Sequence changes in an antibody Fv against holo-[acyl-carrier-protein] synthase

The target was holo-[acyl-carrier-protein] synthase from Chlamydiota.

Target sequence (residues cited without a prefix): MIRGLGIDIIEVARINKVLEGENGRSFLERVFTSTESDYCRRHRSSAKHFAGRWAAKEAIAKALGTGLREEINWTDIEILNDDQGKPYVILSGRLNQKFENPNIMISISHCDTHASAVAIWTT

Starting Fv (heavy chain H: and light chain L:, each numbered sequentially): VH: QVQLVQSGAEVKKPGASVKVSCKAFGYTFTSYYIHWVRQAPGQGLEWVGWINPNSGRTKYAQKFQGRVTMTRDTSISTAYMELSRLRSDDTAVYYCARMVPTPSVGQRDVWGQGTMVTVSS VL: DIQMTQSPSSVSASVGDRVTIACRASQDIILYLNWYQQRPGKAPQLLIYAGDQLASGVPSRFSGSGSGTDFTLTINSLQPEDFATYYCQQFEKSPWTFGGGTKLEIK

All structures and binding effects were computed rather than measured, and may be in error.

1. Carrying H:His35Gln and L:Ser94Tyr, the binder was predicted to attach to the target far less firmly. The original residues, in CDR-H1 and CDR-L3, lay at the fringe of a target loop, both grazing Glu70 and the serine also Arg69. The candidate could not be placed reliably on the target, so no new contacts were available to explain the loss or assign it to either change. The starting design remained the running best.

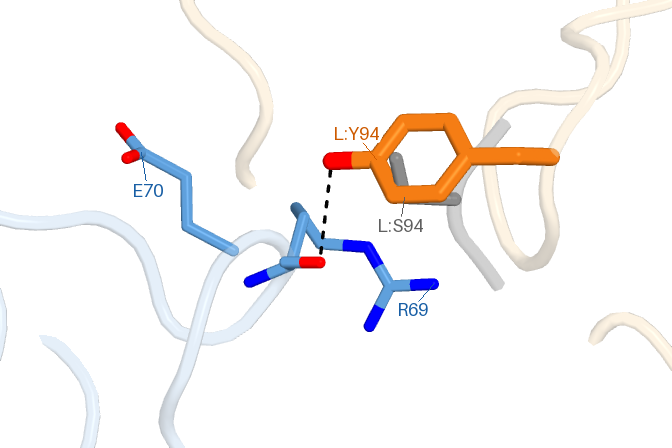
L:Ser94Tyr near Arg69 and Glu70, with the old side chain in gray, the new one in orange and target residues in blue. Here and below, any dashes link polar atoms that lie close in one sampled model; the text follows the consensus of the predictions, so the two can differ.

2. In mutant H:Thr102Ser/L:Glu92Asp, predicted target binding was enhanced. In CDR-H3, H:Ser102 kept the threonine's marginal contact with Glu58 and Arg69 and also brushed Asp8. In CDR-L3, L:Asp92 retained the salt bridge to Arg30. Each change trimmed a side chain while keeping its functional group, and the nearly unaltered contacts did not explain the gain. This candidate became the running best.

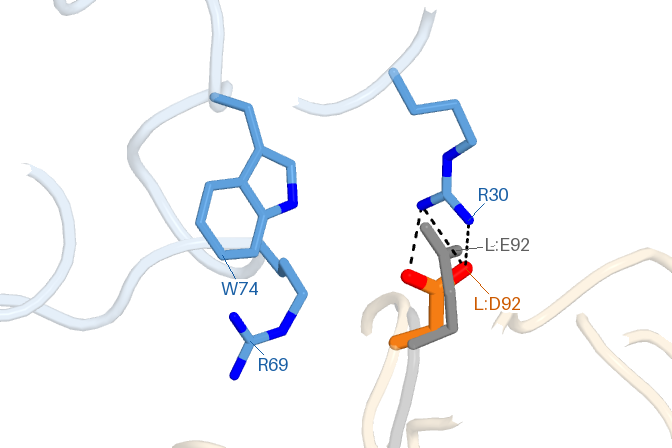
L:Glu92Asp with target residues Arg30, Arg69 and Trp74.

3. The L:Asp52Trp variant was expected to bind less strongly. The CDR-L2 aspartate had formed a salt bridge with Lys17, whereas tryptophan lay against Ile10 and Arg14. The binder shifted, gaining hydrogen bonds from L:Tyr32 to Glu58 and Trp74 but losing those from H:Asn52 to Glu71 and from the H:Pro103 backbone to Arg14. This basic face of a target helix apparently suited a small acid better than a bulky, neutral ring. The change was discarded.

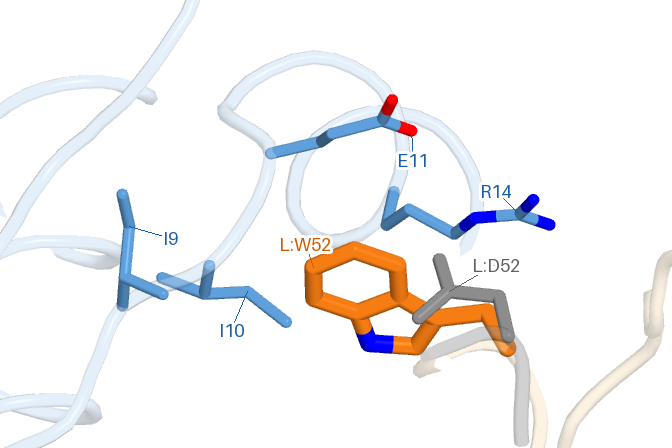
L:Asp52Trp with target residues Ile10, Glu11 and Arg14, the old binder superposed on the new pose.

4. Carrying H:Pro101Met, the binder was predicted to attach more firmly. This CDR-H3 position kept its backbone hydrogen bond to Arg69, and the methionine additionally rested against Glu70. Its long, flexible side chain probably covered loop surface beyond the reach of proline, outweighing the loss of a backbone hydrogen bond from framework residue L:Ser67 to Asn23. The change was carried forward.

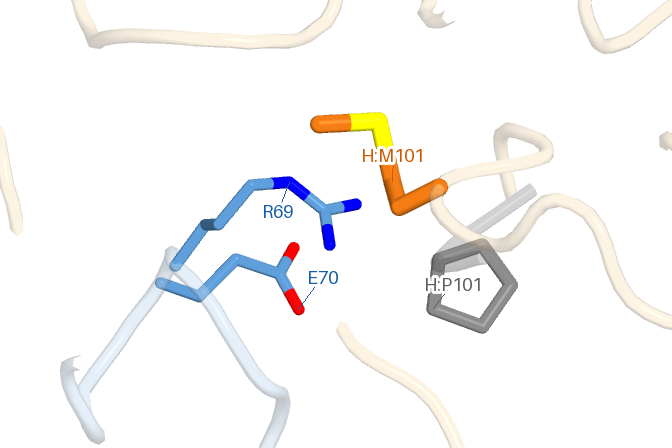
H:Pro101Met with target residues Arg69 and Glu70.

5. In mutant H:Trp50Tyr/H:Pro103Ile, computed target binding was diminished. The CDR-H2 tryptophan had covered Glu70 and Glu71, while tyrosine met Leu68 instead. In CDR-H3, isoleucine extended the proline's packing on Trp54 to Ile10 and Glu58, and its backbone hydrogen-bonded to Arg14. Glu70 found new partners, including H:Lys59, but H:Tyr33 lost its packing there and its hydrogen bonds to Gly67 and Glu71. A disturbed hold on this loop was a plausible cause, although the changes were not separated. Neither was kept.

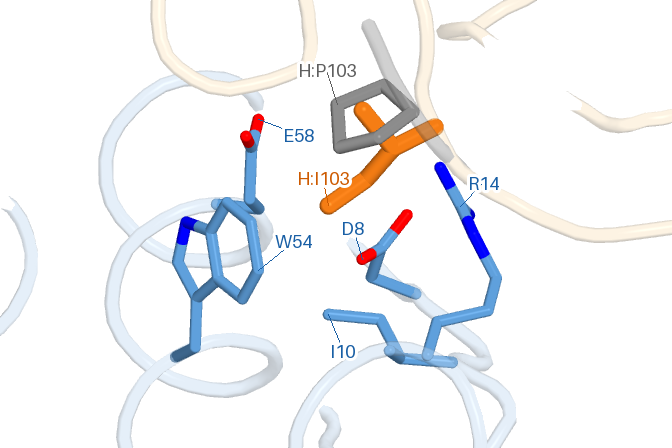
H:Pro103Ile with target residues Ile10, Arg14, Trp54 and Glu58.

6. The H:Met101His/L:Ala50Gln variant was modelled as binding less strongly. Histidine exchanged the methionine's contacts with Arg69 and Glu70 for hydrogen bonds to Glu58 and the Gly67 backbone, and lay against Gly67 and Leu68. In CDR-L2, L:Gln50 merely retained the alanine's backbone hydrogen bond to Arg14. The binder moved, and H:Tyr33 and H:Asn52 lost their bonds to the backbone of Gly67 and Gly65, respectively. The new polar contacts seemed not to repay those displaced, and the running best stood.

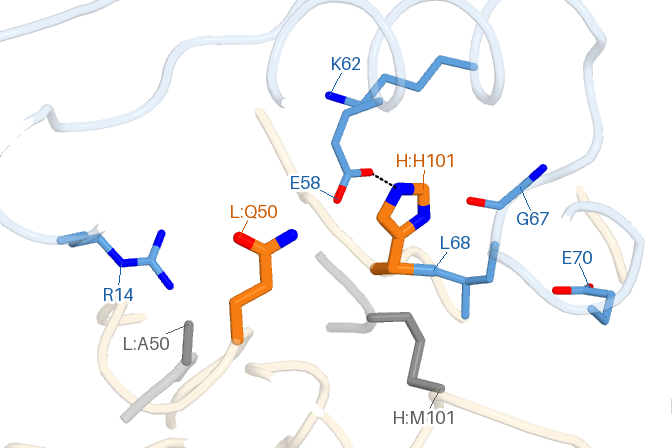
H:Met101His and L:Ala50Gln with target residues Arg14, Glu58, Gly67, Leu68 and Glu70.

7. Carrying H:Ser104Ile and L:Ala50Asp, the binder was expected to attach far less firmly. H:Ser104 in CDR-H3 had hydrogen-bonded to Asp8, and the L:Ala50 backbone to Arg14. No dependable bound arrangement emerged for the candidate. An isoleucine side chain cannot replace a hydroxyl's hydrogen bond, which may have contributed, but an effect of the added light-chain charge could not be excluded. Both changes were dropped.

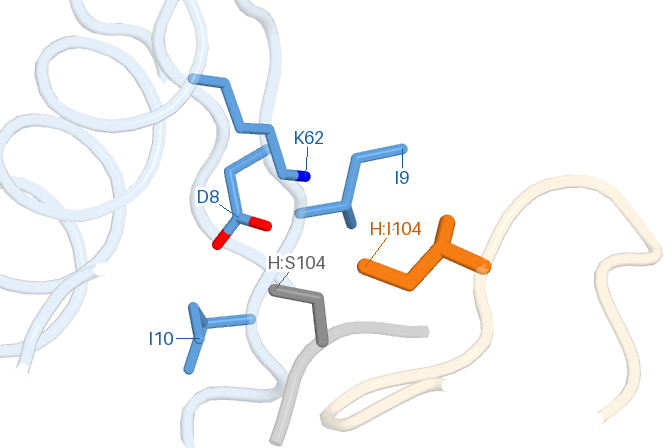
H:Ser104Ile with target residues Asp8, Ile9, Ile10 and Lys62, the variant superposed on the earlier design's pose.

8. In mutant H:Pro103Val/L:Ile30Tyr/L:Gln53Ser, predicted target binding was enhanced. H:Val103 stayed against Trp54 and engaged Arg14 through both packing and a backbone hydrogen bond. In CDR-L1, L:Tyr30 preserved the isoleucine's contacts with Phe27 and Arg30 and added a hydrogen bond to Ser26. In CDR-L2, L:Ser53 hydrogen-bonded to Arg14, on which glutamine had only rested. Nearby, L:Asp28 gained a hydrogen bond to Asn23, and L:Tyr32 reached Phe27. Adding polar bonds while keeping the aromatic residues covered probably suited these helices, though no single change could be credited. All three entered the running best.

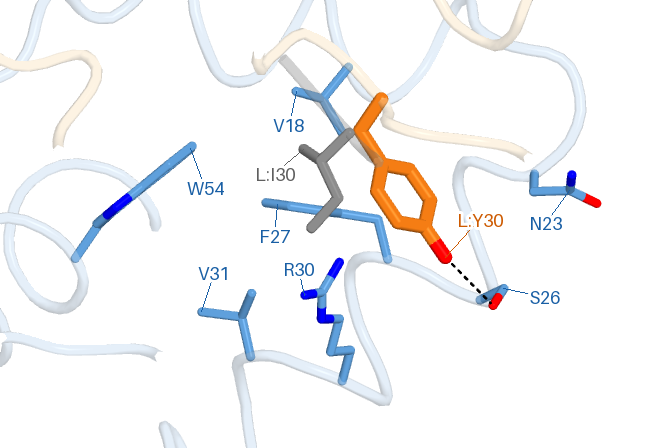
L:Ile30Tyr with target residues Asn23, Ser26, Phe27 and Arg30.

9. The H:Ser102Thr/H:Val105Leu/L:Ser53Gln variant was predicted to bind far less strongly. H:Thr102 turned a faint contact with Glu58 into a hydrogen bond. In CDR-H3, H:Leu105 reproduced the valine's backbone pairing with Ile9 and its packing on Ile9 and Glu11. L:Gln53, however, leaned on Arg14 without the serine's hydrogen bond, and H:Met101 lost its backbone bond to Arg69. These losses may have outweighed gains that included a salt bridge from L:Asp92 to Arg69, but they did not fully explain so large a decline. The candidate was set aside.

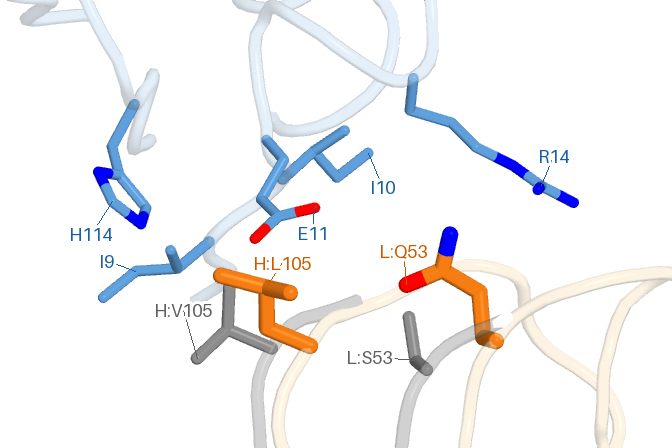
H:Val105Leu and L:Ser53Gln with target residues Ile9, Glu11 and Arg14.

10. Carrying H:Val103Trp and L:Trp96Asn, the binder was computed to attach with about equal firmness. H:Trp103 spread beyond Arg14 and Trp54 to the hydrophobic Ile10, Ile15, Val18 and Phe27, but lacked the valine's backbone hydrogen bond to Arg14. In CDR-L3, the tryptophan had only skimmed Glu70, and asparagine made no lasting contact. Packing of H:Met101 on Glu70 and of L:Tyr32 on Phe27 also disappeared. The patch around Trp54 appeared to have room for a large ring, with gains and losses perhaps cancelling. The running best was unchanged.

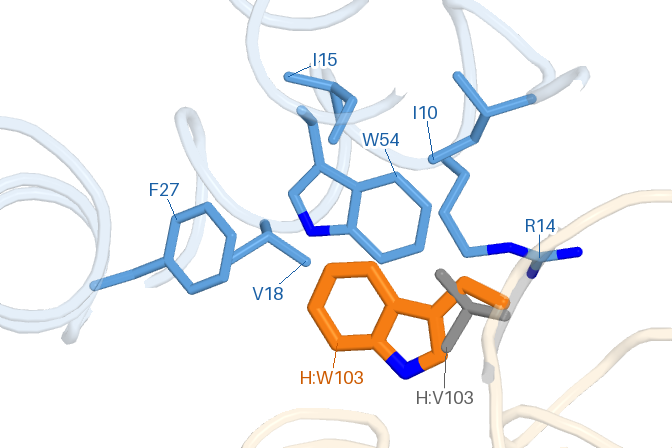
H:Val103Trp with target residues Ile10, Arg14, Ile15, Val18, Phe27 and Trp54.

11. In mutant L:Tyr30Leu/L:Ser53Gln/L:Ser94Thr, modelled target binding was greatly diminished. L:Leu30 touched Ser26 and Arg30 but lacked the tyrosine's hydrogen bond to Ser26 and its packing on Phe27. L:Gln53 again replaced a hydrogen bond to Arg14 with simple packing, while neither L:Ser94 nor L:Thr94 engaged the target steadily. Despite new hydrogen bonds elsewhere, L:Asp28 lost its bond to Asn23, L:Leu31 left Val18 and L:Tyr32 left Phe27. A general loosening of CDR-L1 probably contributed. None of the changes was retained.

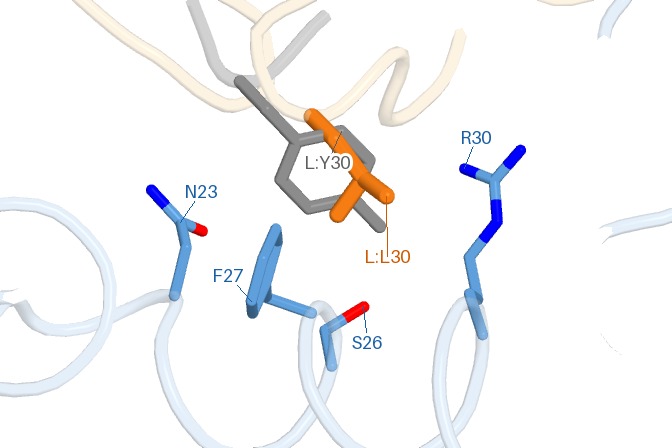
L:Tyr30Leu with target residues Asn23, Ser26, Phe27 and Arg30.

12. The H:Ser104Phe variant was expected to bind far less strongly. Phenylalanine gave up the hydrogen bond to Asp8 and settled against Ile10, Arg14, Ile15 and Trp54. Its neighbour H:Val105 lost both backbone pairing and packing with Ile9, and H:Met101 lost its backbone bond to Arg69. Accommodating the ring seemed to pull CDR-H3 off the target strand, a cost that the added hydrophobic contact did not recover. Serine was kept.

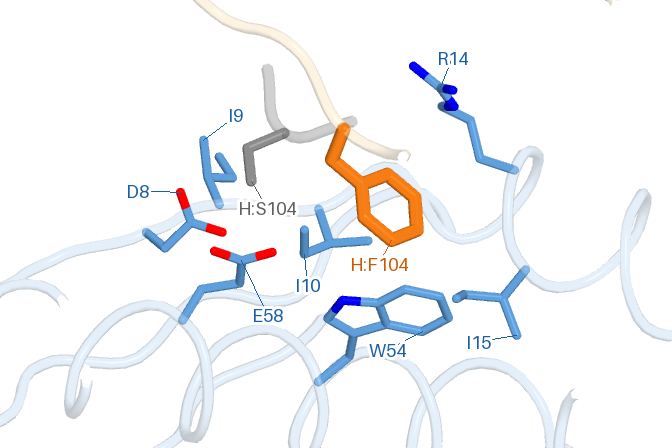
H:Ser104Phe with target residues Asp8, Ile9, Ile10, Arg14, Ile15 and Trp54.

13. Carrying H:Ser102Gly and L:Tyr49Asp, the binder was predicted to attach much less firmly. Glycine, like serine, only grazed Glu58, and it also brushed Arg69. Framework residue L:Asp49 formed a salt bridge with Arg14, which the tyrosine had scarcely reached, but L:Asp52 lost its own bridge to that arginine. The new acid thus appeared to relocate an interaction rather than add one. Glycine may also have made CDR-H3 too flexible, though the contacts could not show this. The running best stood.

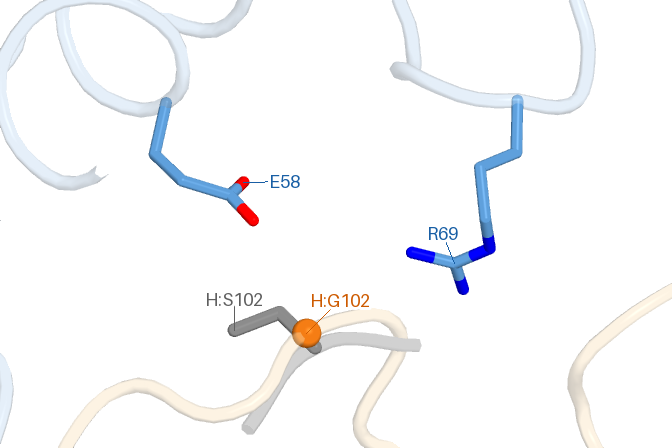
H:Ser102Gly with target residues Glu58 and Arg69.

14. In mutant H:Tyr33Ser/H:Trp50Asn, computed target binding was sharply diminished. The CDR-H1 tyrosine had packed against Thr66, Glu70 and Glu71 and hydrogen-bonded to Glu71 and the Gly67 backbone, while the CDR-H2 tryptophan had covered both glutamates. Each replacement offered only a hydrogen bond to Glu70. H:Asn52 also lost its bond to Gly65, although H:Arg57 gained contact with Lys98. The loop, despite its charges, seemed better served by broad aromatic surfaces than by small polar groups. Both changes were rejected.

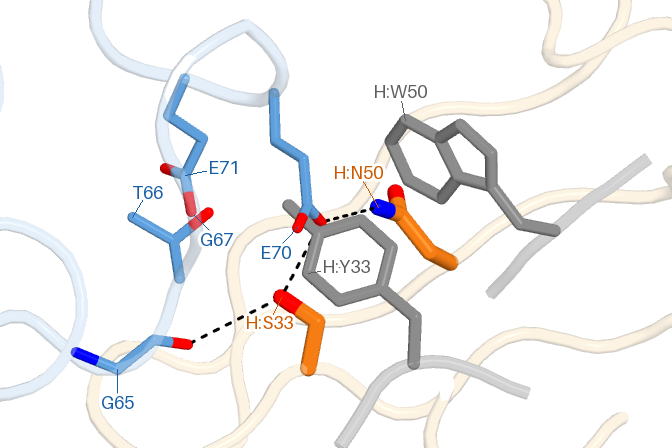
H:Tyr33Ser and H:Trp50Asn with target residues Gly65, Thr66, Gly67, Glu70 and Glu71.

15. The L:Ser53Asn variant was predicted to bind less strongly. Asparagine hydrogen-bonded to Arg14 just as serine had, so the contacts did not explain the difference. Together with the glutamine-bearing designs, this isolated change suggested that a compact hydroxyl fitted beside the arginine better than a larger amide. Serine remained in the running best.

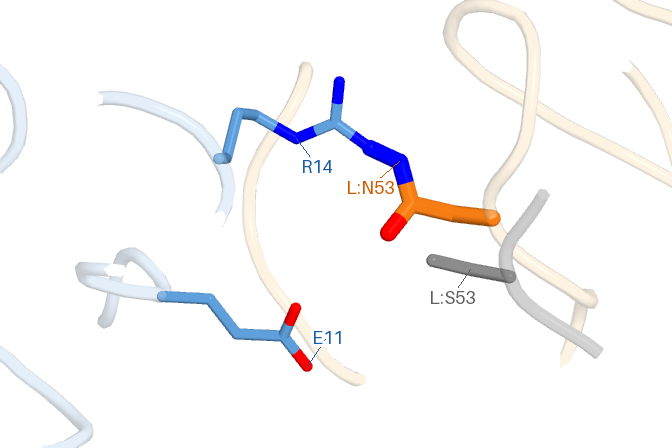
L:Ser53Asn with target residues Glu11 and Arg14.

16. Carrying H:Ser104Asn and L:Leu31Trp, the binder was expected to attach far less firmly. H:Asn104 preserved the hydrogen bond to Asp8 and added packing against Asp8 and Glu58. In CDR-L1, L:Trp31 kept the leucine's contact with Val18 but exchanged Arg14 for Phe27. These contacts gave no clear reason for so large a loss; crowding by either enlarged side chain was possible. Neither change was adopted.

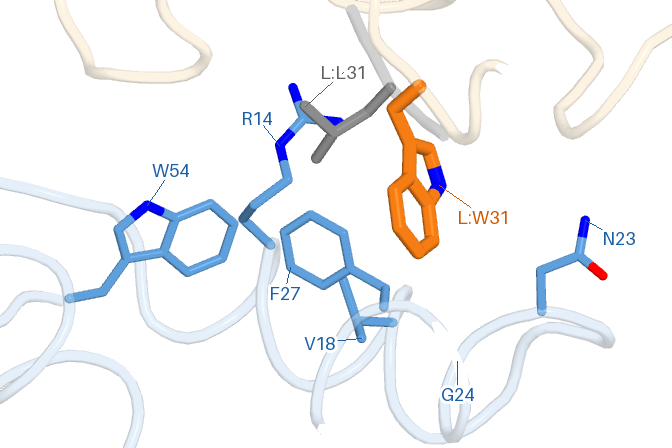
L:Leu31Trp with target residues Arg14, Val18 and Phe27.

The best design overall was candidate 8, which differed from the start by H:Pro101Met, H:Thr102Ser, H:Pro103Val, L:Ile30Tyr, L:Gln53Ser and L:Glu92Asp. It was predicted to bind far more strongly than the starting Fv, and its interface was modelled with confidence.

Final Fv: VH: QVQLVQSGAEVKKPGASVKVSCKAFGYTFTSYYIHWVRQAPGQGLEWVGWINPNSGRTKYAQKFQGRVTMTRDTSISTAYMELSRLRSDDTAVYYCARMVMSVSVGQRDVWGQGTMVTVSS VL: DIQMTQSPSSVSASVGDRVTIACRASQDIYLYLNWYQQRPGKAPQLLIYAGDSLASGVPSRFSGSGSGTDFTLTINSLQPEDFATYYCQQFDKSPWTFGGGTKLEIK

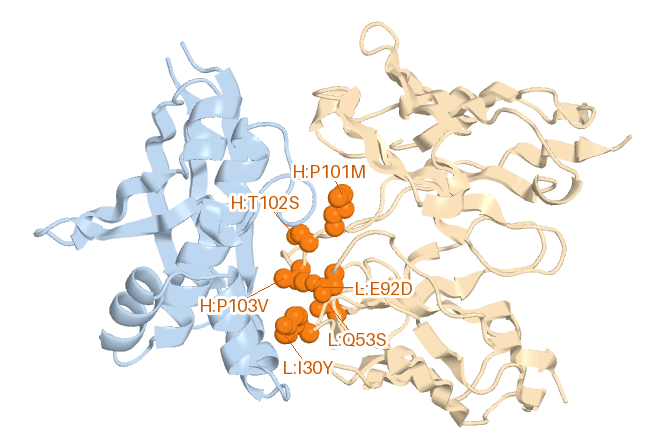
The whole final complex, with the target in pale blue, the binder in pale orange and side chains that differ from the start as orange spheres.

Against the target loop from Gly65 to Glu71, the predictions favored the aromatic pair H:Tyr33 and H:Trp50, supported by hydrogen bonds from H:Asn52, a salt bridge from H:Arg57 to Glu71, and the flexible, nonpolar H:Met101. At the target strand, they favored the small hydroxyl of H:Ser104 beside Asp8, with H:Val105 pairing its backbone with Ile9. The patch around Trp54 suited the hydrophobic H:Val103; tryptophan was tolerated there alongside another change, without net benefit.

On the light chain, the predictions favored an aromatic ring with a hydroxyl, L:Tyr30, against Ser26 and Phe27, and the aliphatic L:Leu31 on Val18. The target's basic residues were best met by short acidic or polar side chains: L:Asp52 at Arg14 and Lys17, L:Ser53 at Arg14, and L:Asp92 at Arg30. Only the preferences for H:Met101, H:Ser104, L:Asp52 and L:Ser53 rested on isolated changes. The predictions disfavored enlarging either of those serines, replacing L:Asp52 with a bulky neutral residue, shrinking the heavy-chain aromatic pair, and gaining new contacts at the expense of backbone hydrogen bonds at the target's loop and strand.